The target is a HemN C-terminal domain-containing protein from an unclassified Candidatus Omnitrophota organism, and the sequence used may be just one domain of it. The site is a mostly helical surface mixing nonpolar and charged side chains, approached by an 84-residue minibinder.

Target sequence: MNPELRSRLASAANDAQTREVITFFFRDHPQGASFDGLKEMLFLHDAFEETQMTELVDQGILIFDGKRYKLAPTARQILDRDATILMDEFLRE

Starting binder: SKLYNFLDFLASWASDVPEFAAVALEAMAAVASGEATPEELDGYLARMIEIAQRIVDEAGDPDDDDVVRLRPAKEVLQKYRAKQ

The two are predicted to dock like this:
Amino acid sequence: MNPELRSRLASAANDAQTREVITFFFRDHPQGASFDGLKEMLFLHDAFEETQMTELVDQGILIFDGKRYKLAPTARQILDRDATILMDEFLRE
Amino acid sequence: SKLYNFLDFLASWASDVPEFAAVALEAMAAVASGEATPEELDGYLARMIEIAQRIVDEAGDPDDDDVVRLRPAKEVLQKYRAKQ
Repeated sequence: MNPELRSRLASAANDAQTREVITFFFRDHPQGASFDGLKEMLFLHDAFEETQMTELVDQGILIFDGKRYKLAPTARQILDRDATILMDEFLRE
Repeated sequence: SKLYNFLDFLASWASDVPEFAAVALEAMAAVASGEATPEELDGYLARMIEIAQRIVDEAGDPDDDDVVRLRPAKEVLQKYRAKQ
């Protein structure tokens, strides 16, 4: 398992909108979506920009195939073992 | 509030498990009322844990969709309560 990716994943999930996007690809749409499709299916804040998606790709959390974003297989494997990563923020003081 | 946001996440996370999600929504309403005591709020968390545990026990299969959904929720709920 990649501890740097696990750490980046946990840090990304601290942001509510990023957590919602990761959860969407993990739980609801493993097949992925375009940015426009994602925005239509999730009621994300208007300030949520595609650069935030490309940052998740750069971090190894998502992959992009030229049309669709989806959860990177390595990130999916981490979440399959421990989905509580998506909930860690609620335990912080 | 952090509790409200946590319950909101759980209601969404387990939306395909209606019995659990319904208690999370009820707890959110109690938080939003501003009139629930800490004991009443903890009671909601305990009910959610009990529901999750029962469903996990009744399924008997770690790969069951409800189990996959509720096991991490139960774990985080237990940790949340321990920190209060």

All of this is computational: the structures are predicted, and a model's assessment of the interface, rather than an assay, decides each outcome.

The binder initially uses helices 1 and 4 to cover target Arg19, Thr23, Phe26 and Arg27, along with the stretch from Ala83 to Arg92. Each candidate is compared with the reference, meaning the best design so far. Mutated residues always belong to the binder, and the residues they touch to the target.

Candidate 1 is S12Y/W13Q/A73V. Ser12 and Ala73 graze target Arg27 and Met87 respectively, while Trp13 lies against Thr23, Phe26, Ala83 and Met87 and makes a backbone hydrogen bond to Arg27. The modelled interface deteriorates sharply, leaving no reliable pose. Losing the broad indole ring is a plausible cause, though three simultaneous mutations cannot be separated.

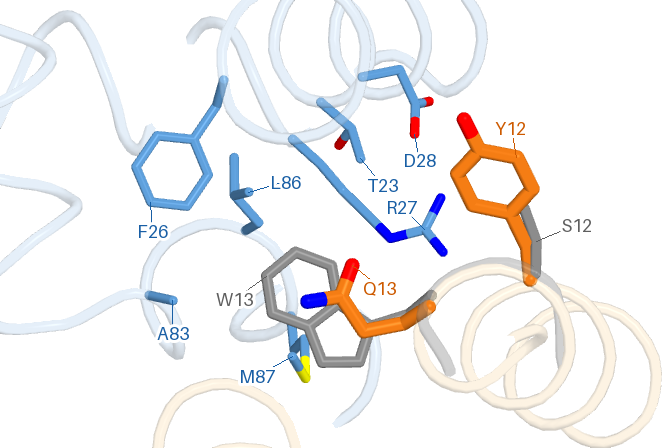
W13Q and S12Y laid onto the reference pose near target Thr23, Phe26, Arg27 and Met87, with old side chains gray, new ones orange and target residues blue. Throughout, dashed lines are the polar contacts of just the one model drawn; the discussion ignores those that don't recur across predictions.

Candidate 2 carries L10V/E75D/K83G. Leu10 brushes target Met87, Glu75 rests on Thr84, and Lys83 both contacts Leu91 and hydrogen-bonds to its backbone. The set is predicted to destabilize the complex greatly, and the binder's placement becomes uncertain. All three side chains shrink, and glycine may also loosen the helix.

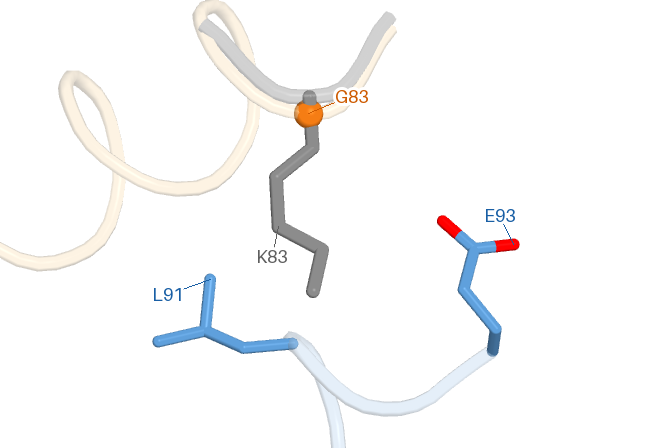
K83G overlaid on the reference pose beside target Leu91 and Glu93.

Candidate 3, K2T/N5S/L10A, changes helix 1. Lys2 meets target Phe90 and hydrogen-bonds to the Arg92 backbone, while Asn5 and Leu10 just reach Phe90 and Met87 respectively. The modelled interface deteriorates badly, with no dependable pose. The shorter replacements may fall short of those partners.

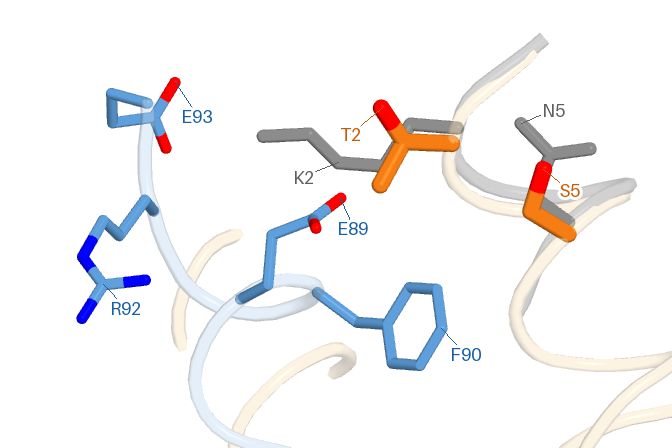
K2T and N5S in the reference pose, with target Phe90 and Arg92.

Candidate 4 combines K2R/P72I/E75S. Lys2 contacts target Phe90 and Arg92, Pro72 sits on Ala83, and Glu75 on Thr84. Strong destabilization of the complex is predicted. Arginine preserves the charge, but without a trustworthy pose the contacts cannot explain the loss.

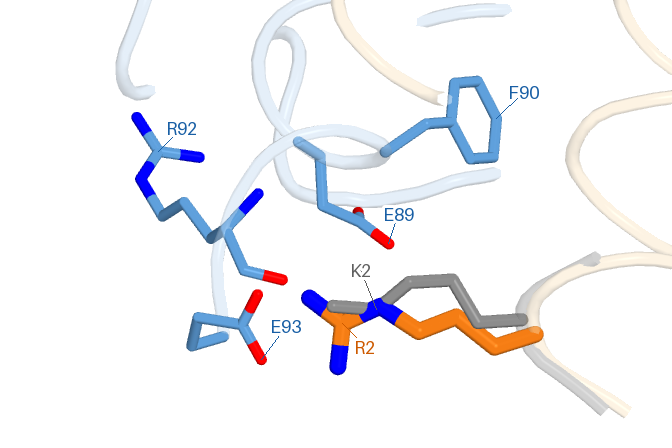
K2R superimposed on the reference pose near target Glu89, Phe90 and Arg92.

In candidate 5, F9M/S12W/V76I, the outgoing Phe9 touches target Arg19, Met87 and Phe90, Ser12 skims Arg27, and Val76 covers Thr84, Met87 and Leu91. The modelled interface deteriorates severely and no clear pose emerges. All three replacements are hydrophobic, so greasiness alone apparently does not suffice.

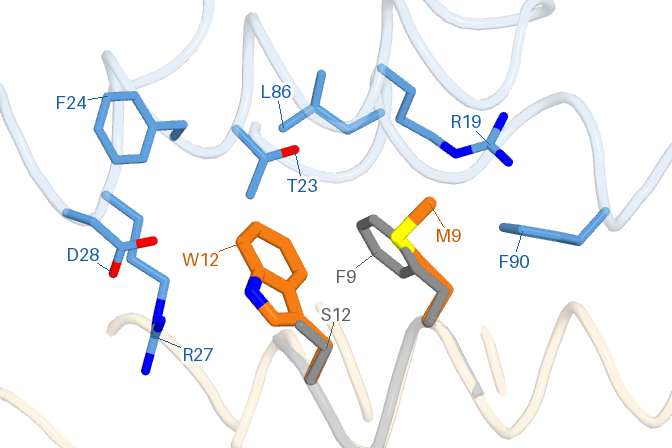
F9M and S12W placed on the reference pose among target Arg19, Thr23, Arg27 and Phe90.

Candidate 6 is F9D/W13Y/A73M. Phe9 and Trp13 together span the target from Arg19 and Phe26 to Met87 and Phe90, with Ala73 at the edge of Met87. These mutations are predicted to destabilize the complex heavily, and its geometry is unresolved. Aspartate probably pays a high price for shedding water beside nonpolar side chains.

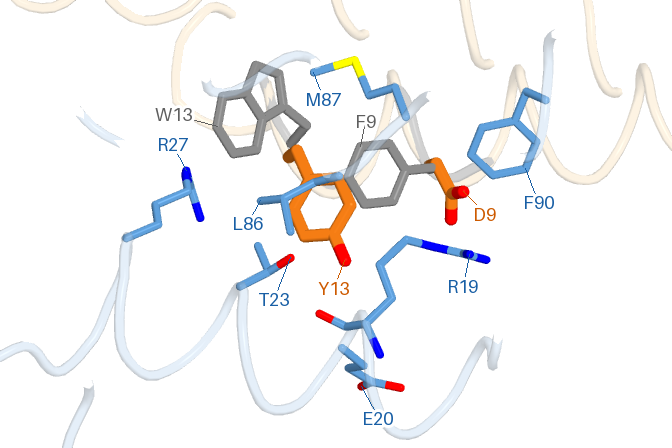
W13Y and F9D laid onto the reference pose near target Arg19, Thr23, Met87 and Phe90.

Candidate 7 brings R69K/K79L/Y80K to helix 4. Arg69 leans on the like-charged target Arg27, Lys79 lies on Leu91, and Tyr80 lightly touches Phe90 and Leu91. The modelled interface deteriorates steeply, without a credible pose. Lysine at 69 leaves any repulsion in place, and lysine at 80 may put a charge beside a nonpolar patch.

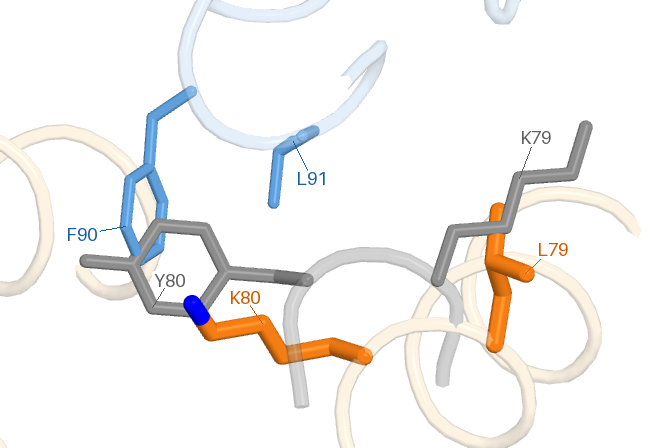
Y80K and K79L with target Phe90 and Leu91.

Candidate 8 tries P72I/A73T/K83R, where Pro72 contacts target Ala83, Ala73 grazes Met87 and Lys83 holds Leu91. A large destabilization of the complex is predicted, and docking is uncertain. Two adjacent beta-branched residues could strain the helix.

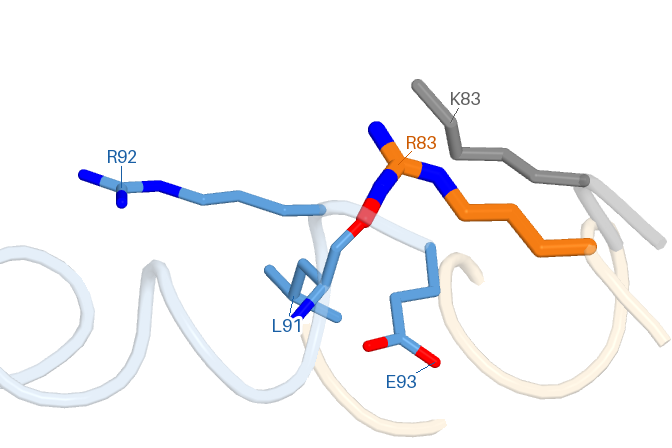
K83R beside target Leu91, Arg92 and Glu93.

Candidate 9 is N5L/S15Y/E75Y. Asn5 and the loop residue Ser15 have marginal contacts with target Phe90 and Arg27 respectively, and Glu75 lies against Thr84. The modelled interface deteriorates drastically. No convincing pose remains to show whether the added bulk is responsible.

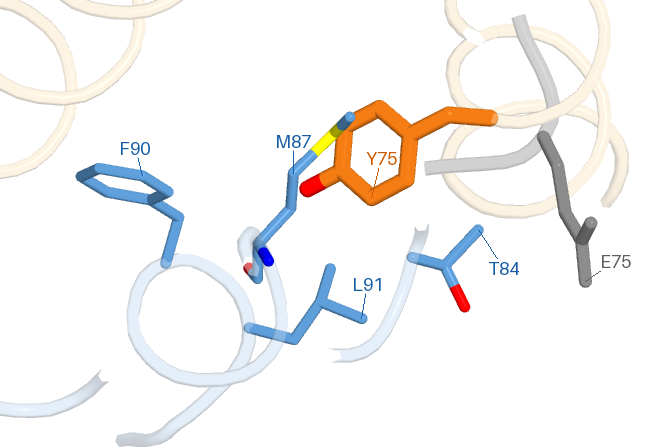
E75Y overlaid on the reference pose near target Thr84, Met87 and Leu91.

Candidate 10, S15D/P72Y/Y80I, replaces a serine skimming target Arg27, a proline on Ala83 and a tyrosine bordering Phe90 and Leu91. It is predicted to destabilize the complex severely, with the binder's position undetermined. Aspartate could in principle pair with Arg27, but the tyrosine at 72 may be too bulky.

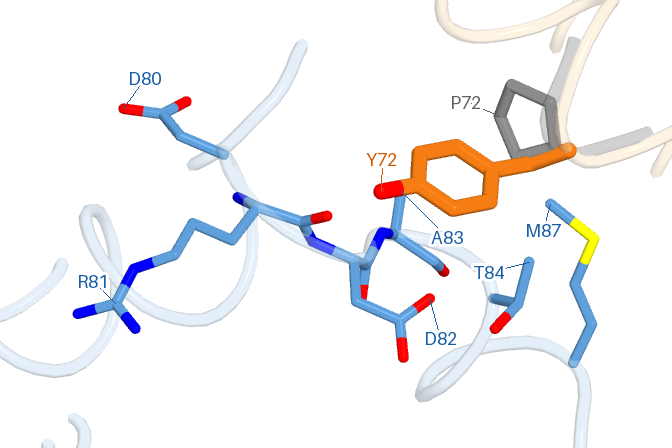
P72Y in the reference pose, with target Asp82, Ala83 and Thr84.

Candidate 11 makes K2V/A73L/K83Q. Lys2 and Lys83 hydrogen-bond to the target backbone at Arg92 and Leu91 respectively, while Ala73 only brushes Met87. The modelled interface deteriorates greatly and offers no reliable pose. Removing both lysines may release this end of the site.

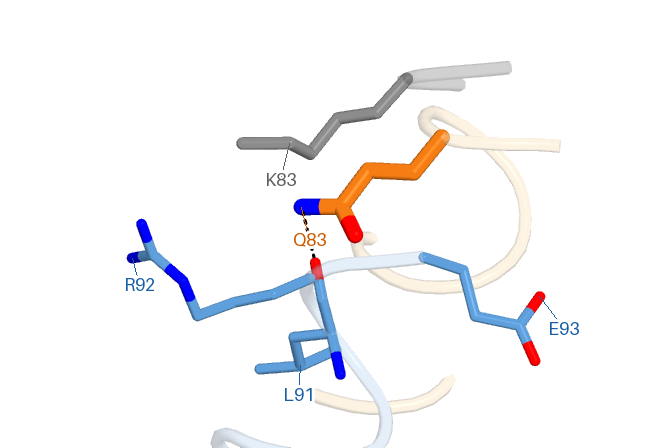
K83Q next to target Leu91, Arg92 and Glu93.

Candidate 12 is R69Y/E75I/V76I. Arg69 meets target Arg27, Glu75 meets Thr84, and Val76 spans Thr84, Met87 and Leu91. The prediction is a strongly destabilized complex, with no settled arrangement. Any relief of charge repulsion is not enough. V76I also appeared in candidate 5, which makes its rigid branched shape a suspect, though never a separately tested one.

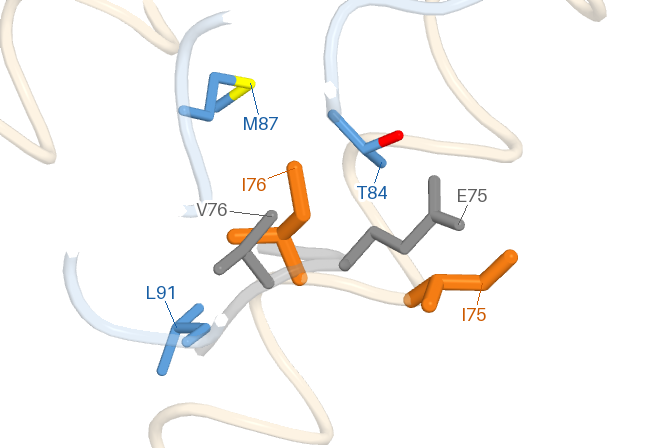
V76I and E75I facing target Thr84, Met87 and Leu91.

Candidate 13 applies F9L/S15Q/P72D. Phe9 rests against target Arg19, Met87 and Phe90, Ser15 is just within reach of Arg27, and Pro72 touches Ala83. The modelled interface deteriorates sharply, and the pose is uncertain. Aspartate at 72 might be repelled by nearby target Asp80 and Asp82.

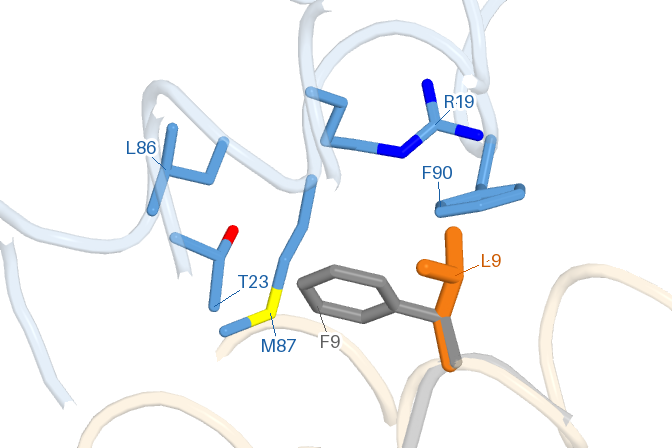
F9L superimposed on the reference pose near target Arg19, Met87 and Phe90.

Candidate 14 groups F6M/L10V/P72F. Phe6 lies on target Phe90, Leu10 grazes Met87, and Pro72 sits on Ala83. The trio is predicted to destabilize the complex badly, without a dependable pose. As in candidate 10, a ring at 72 may crowd the target helix.

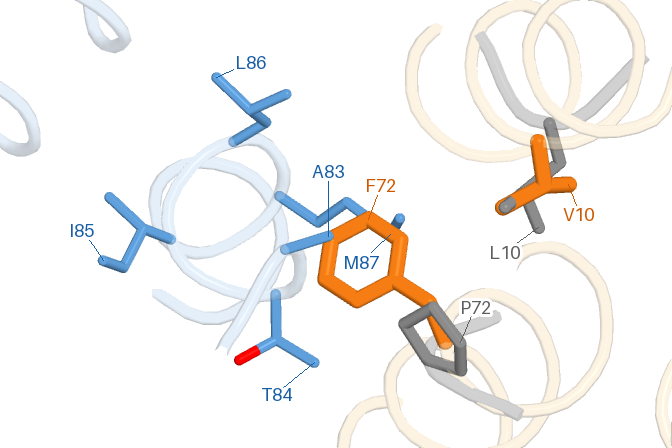
P72F and L10V placed on the reference pose beside target Ala83, Thr84 and Met87.

Candidate 15 is F9Y/L10V/A73V. Phe9 contacts target Arg19, Met87 and Phe90, and both Leu10 and Ala73 lightly touch Met87. The modelled interface deteriorates, though less drastically than in the earlier candidates. Tyr9 keeps those partners and adds a hydrogen bond to Thr23, Val73 still only skims Met87, and Val10 loses steady contact. The new bond apparently cannot offset the other changes, perhaps because valine is shorter than leucine and less comfortable in helices.

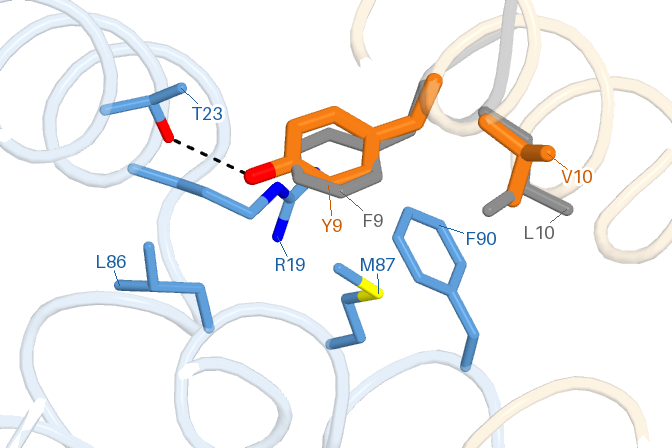
F9Y and L10V among target Arg19, Thr23, Met87 and Phe90.

Candidate 16, N5L/S12Y/Y80L, alters three peripheral contacts: Asn5 with target Phe90, Ser12 with Arg27, and Tyr80 with Phe90 and Leu91. Heavy destabilization of the complex is predicted, and no credible pose survives. The slight original contacts do not explain so large an effect.

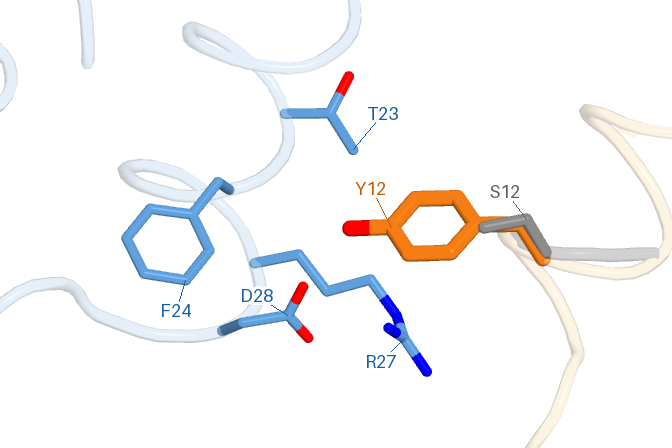
S12Y laid onto the reference pose near target Thr23, Phe24 and Arg27.

Candidate 17 is W13Y/V76A/Y80F. Trp13 covers target Thr23, Phe26, Ala83 and Met87, Val76 covers Thr84, Met87 and Leu91, and Tyr80 borders Phe90 and Leu91. The modelled interface deteriorates steeply. Phe80 settles onto Leu91, but Tyr13 retains only Met87 and the backbone bond to Arg27, and Ala76 loses Thr84. Two smaller side chains probably leave the center underfilled.

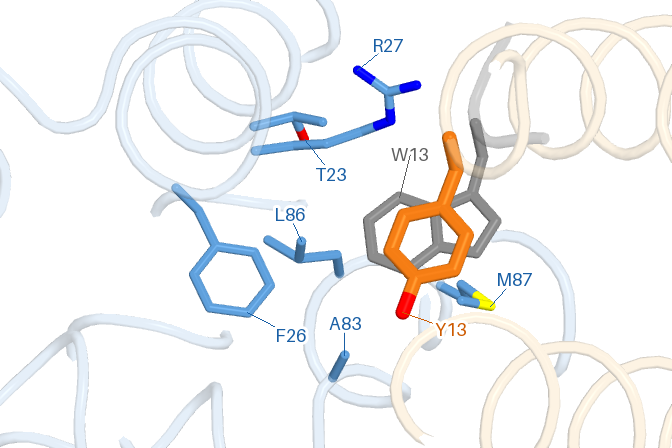
W13Y with target Thr23, Phe26, Arg27, Ala83 and Met87.

Candidate 18 carries F6M/S12W/P18E. Phe6 rests on target Phe90, Ser12 grazes Arg27, and Pro18 in helix 2 has no lasting target contact. The modelled interface improves, and this becomes the reference with all three mutations. Trp12 lies across Glu20, Thr23 and Arg27, with a backbone hydrogen bond to Arg27. Met6 keeps Phe90, and Glu18 stays off the interface. Elsewhere, binder Leu10 now packs against Met87, while Val76 loses Leu91. The indole's extra coverage is a plausible contributor, but S12W and F6M each appeared in a much poorer candidate, so context matters.

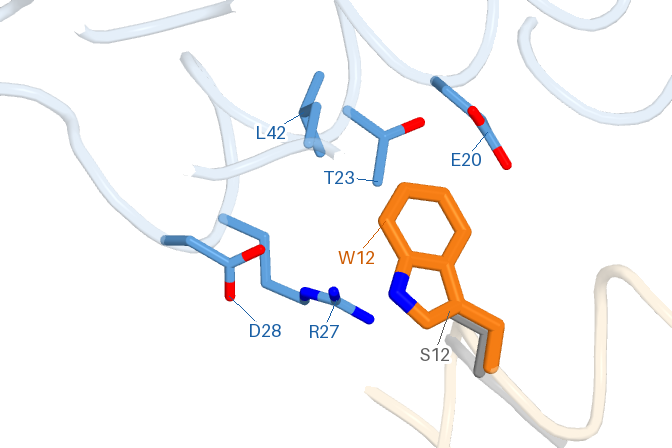
S12W beside target Glu20, Thr23 and Arg27.

Candidate 19 adds F9M/P72N/V76F to that reference. Phe9 touches target Arg19, Met87 and Phe90, Pro72 touches Ala83, and Val76 touches Thr84 and Met87. The combination is predicted to stabilize the complex and is carried forward.

The binder shifts. Met9 now nestles against target Phe26, Leu86 and Met87, while Phe76 spans Thr84, Met87, Phe90 and Leu91. Asn72 contacts Asp82 and hydrogen-bonds to the Arg81 backbone. Binder Trp12 trades Glu20, Thr23 and its backbone bond for Phe26, binder Asp8 forms a salt bridge with Arg27, and Trp13 hydrogen-bonds to the Asp80 backbone. Flexible methionine and the larger ring at 76 may fit as a pair, which could explain why F9M fared differently alongside isoleucine in candidate 5. No single mutation can take the credit.

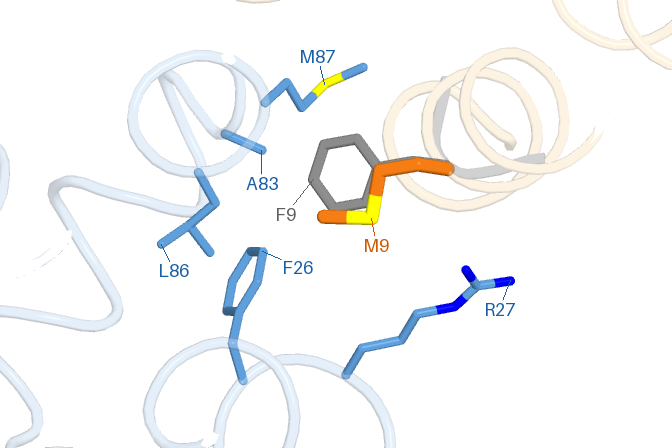
F9M with the previous binder laid onto the new pose, near target Phe26, Leu86 and Met87.

Candidate 19 is the overall best, carrying F6M/F9M/S12W/P18E/P72N/V76F. Its modelled interface is confident and greatly improved over the start.

Final binder: SKLYNMLDMLAWWASDVEEFAAVALEAMAAVASGEATPEELDGYLARMIEIAQRIVDEAGDPDDDDVVRLRNAKEFLQKYRAKQ

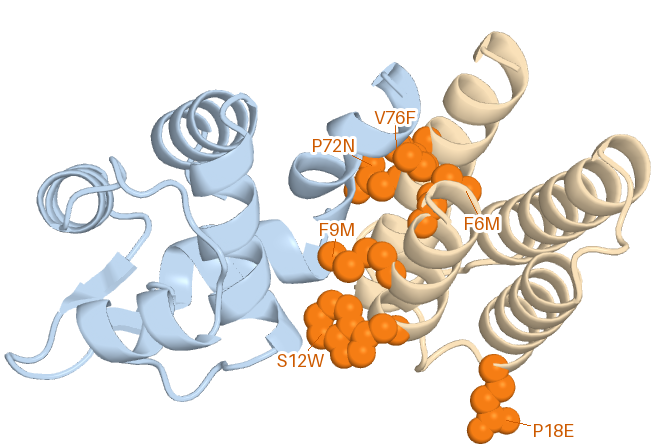
The whole final complex, target pale blue and binder pale orange, with side chains that differ from the start as orange spheres.

For this target, the predictions favor thorough coverage of the nonpolar surface formed by Phe26, Leu86, Met87, Phe90 and Leu91. The binder supplies it with flexible methionines at 6 and 9, leucine at 10 and an aromatic ring at 76, while Lys79, Tyr80 and Lys83 surround target Leu91. Tryptophans suit both 12 and 13, the first against target Phe26 and Arg27, the second along Arg81 to Thr84.

At the rim, the modelled complex uses polar partners: binder Asp8 and Asp65 pair with target Arg27 and Arg81 respectively, and Trp13, Arg69 and the compact, neutral Asn72 hydrogen-bond to the target backbone at Asp80 or Arg81.

The predictions disfavor sets that shrink binder Leu10, Trp13 or Val76, put a charge at 9, place bulky hydrophobes or aspartate at 72, or replace Lys2, Glu75 or Lys83. Those warnings come from combined mutations in the starting pose, so treat them as tentative. What the predictions reward is neighboring side chains that fit the surface together.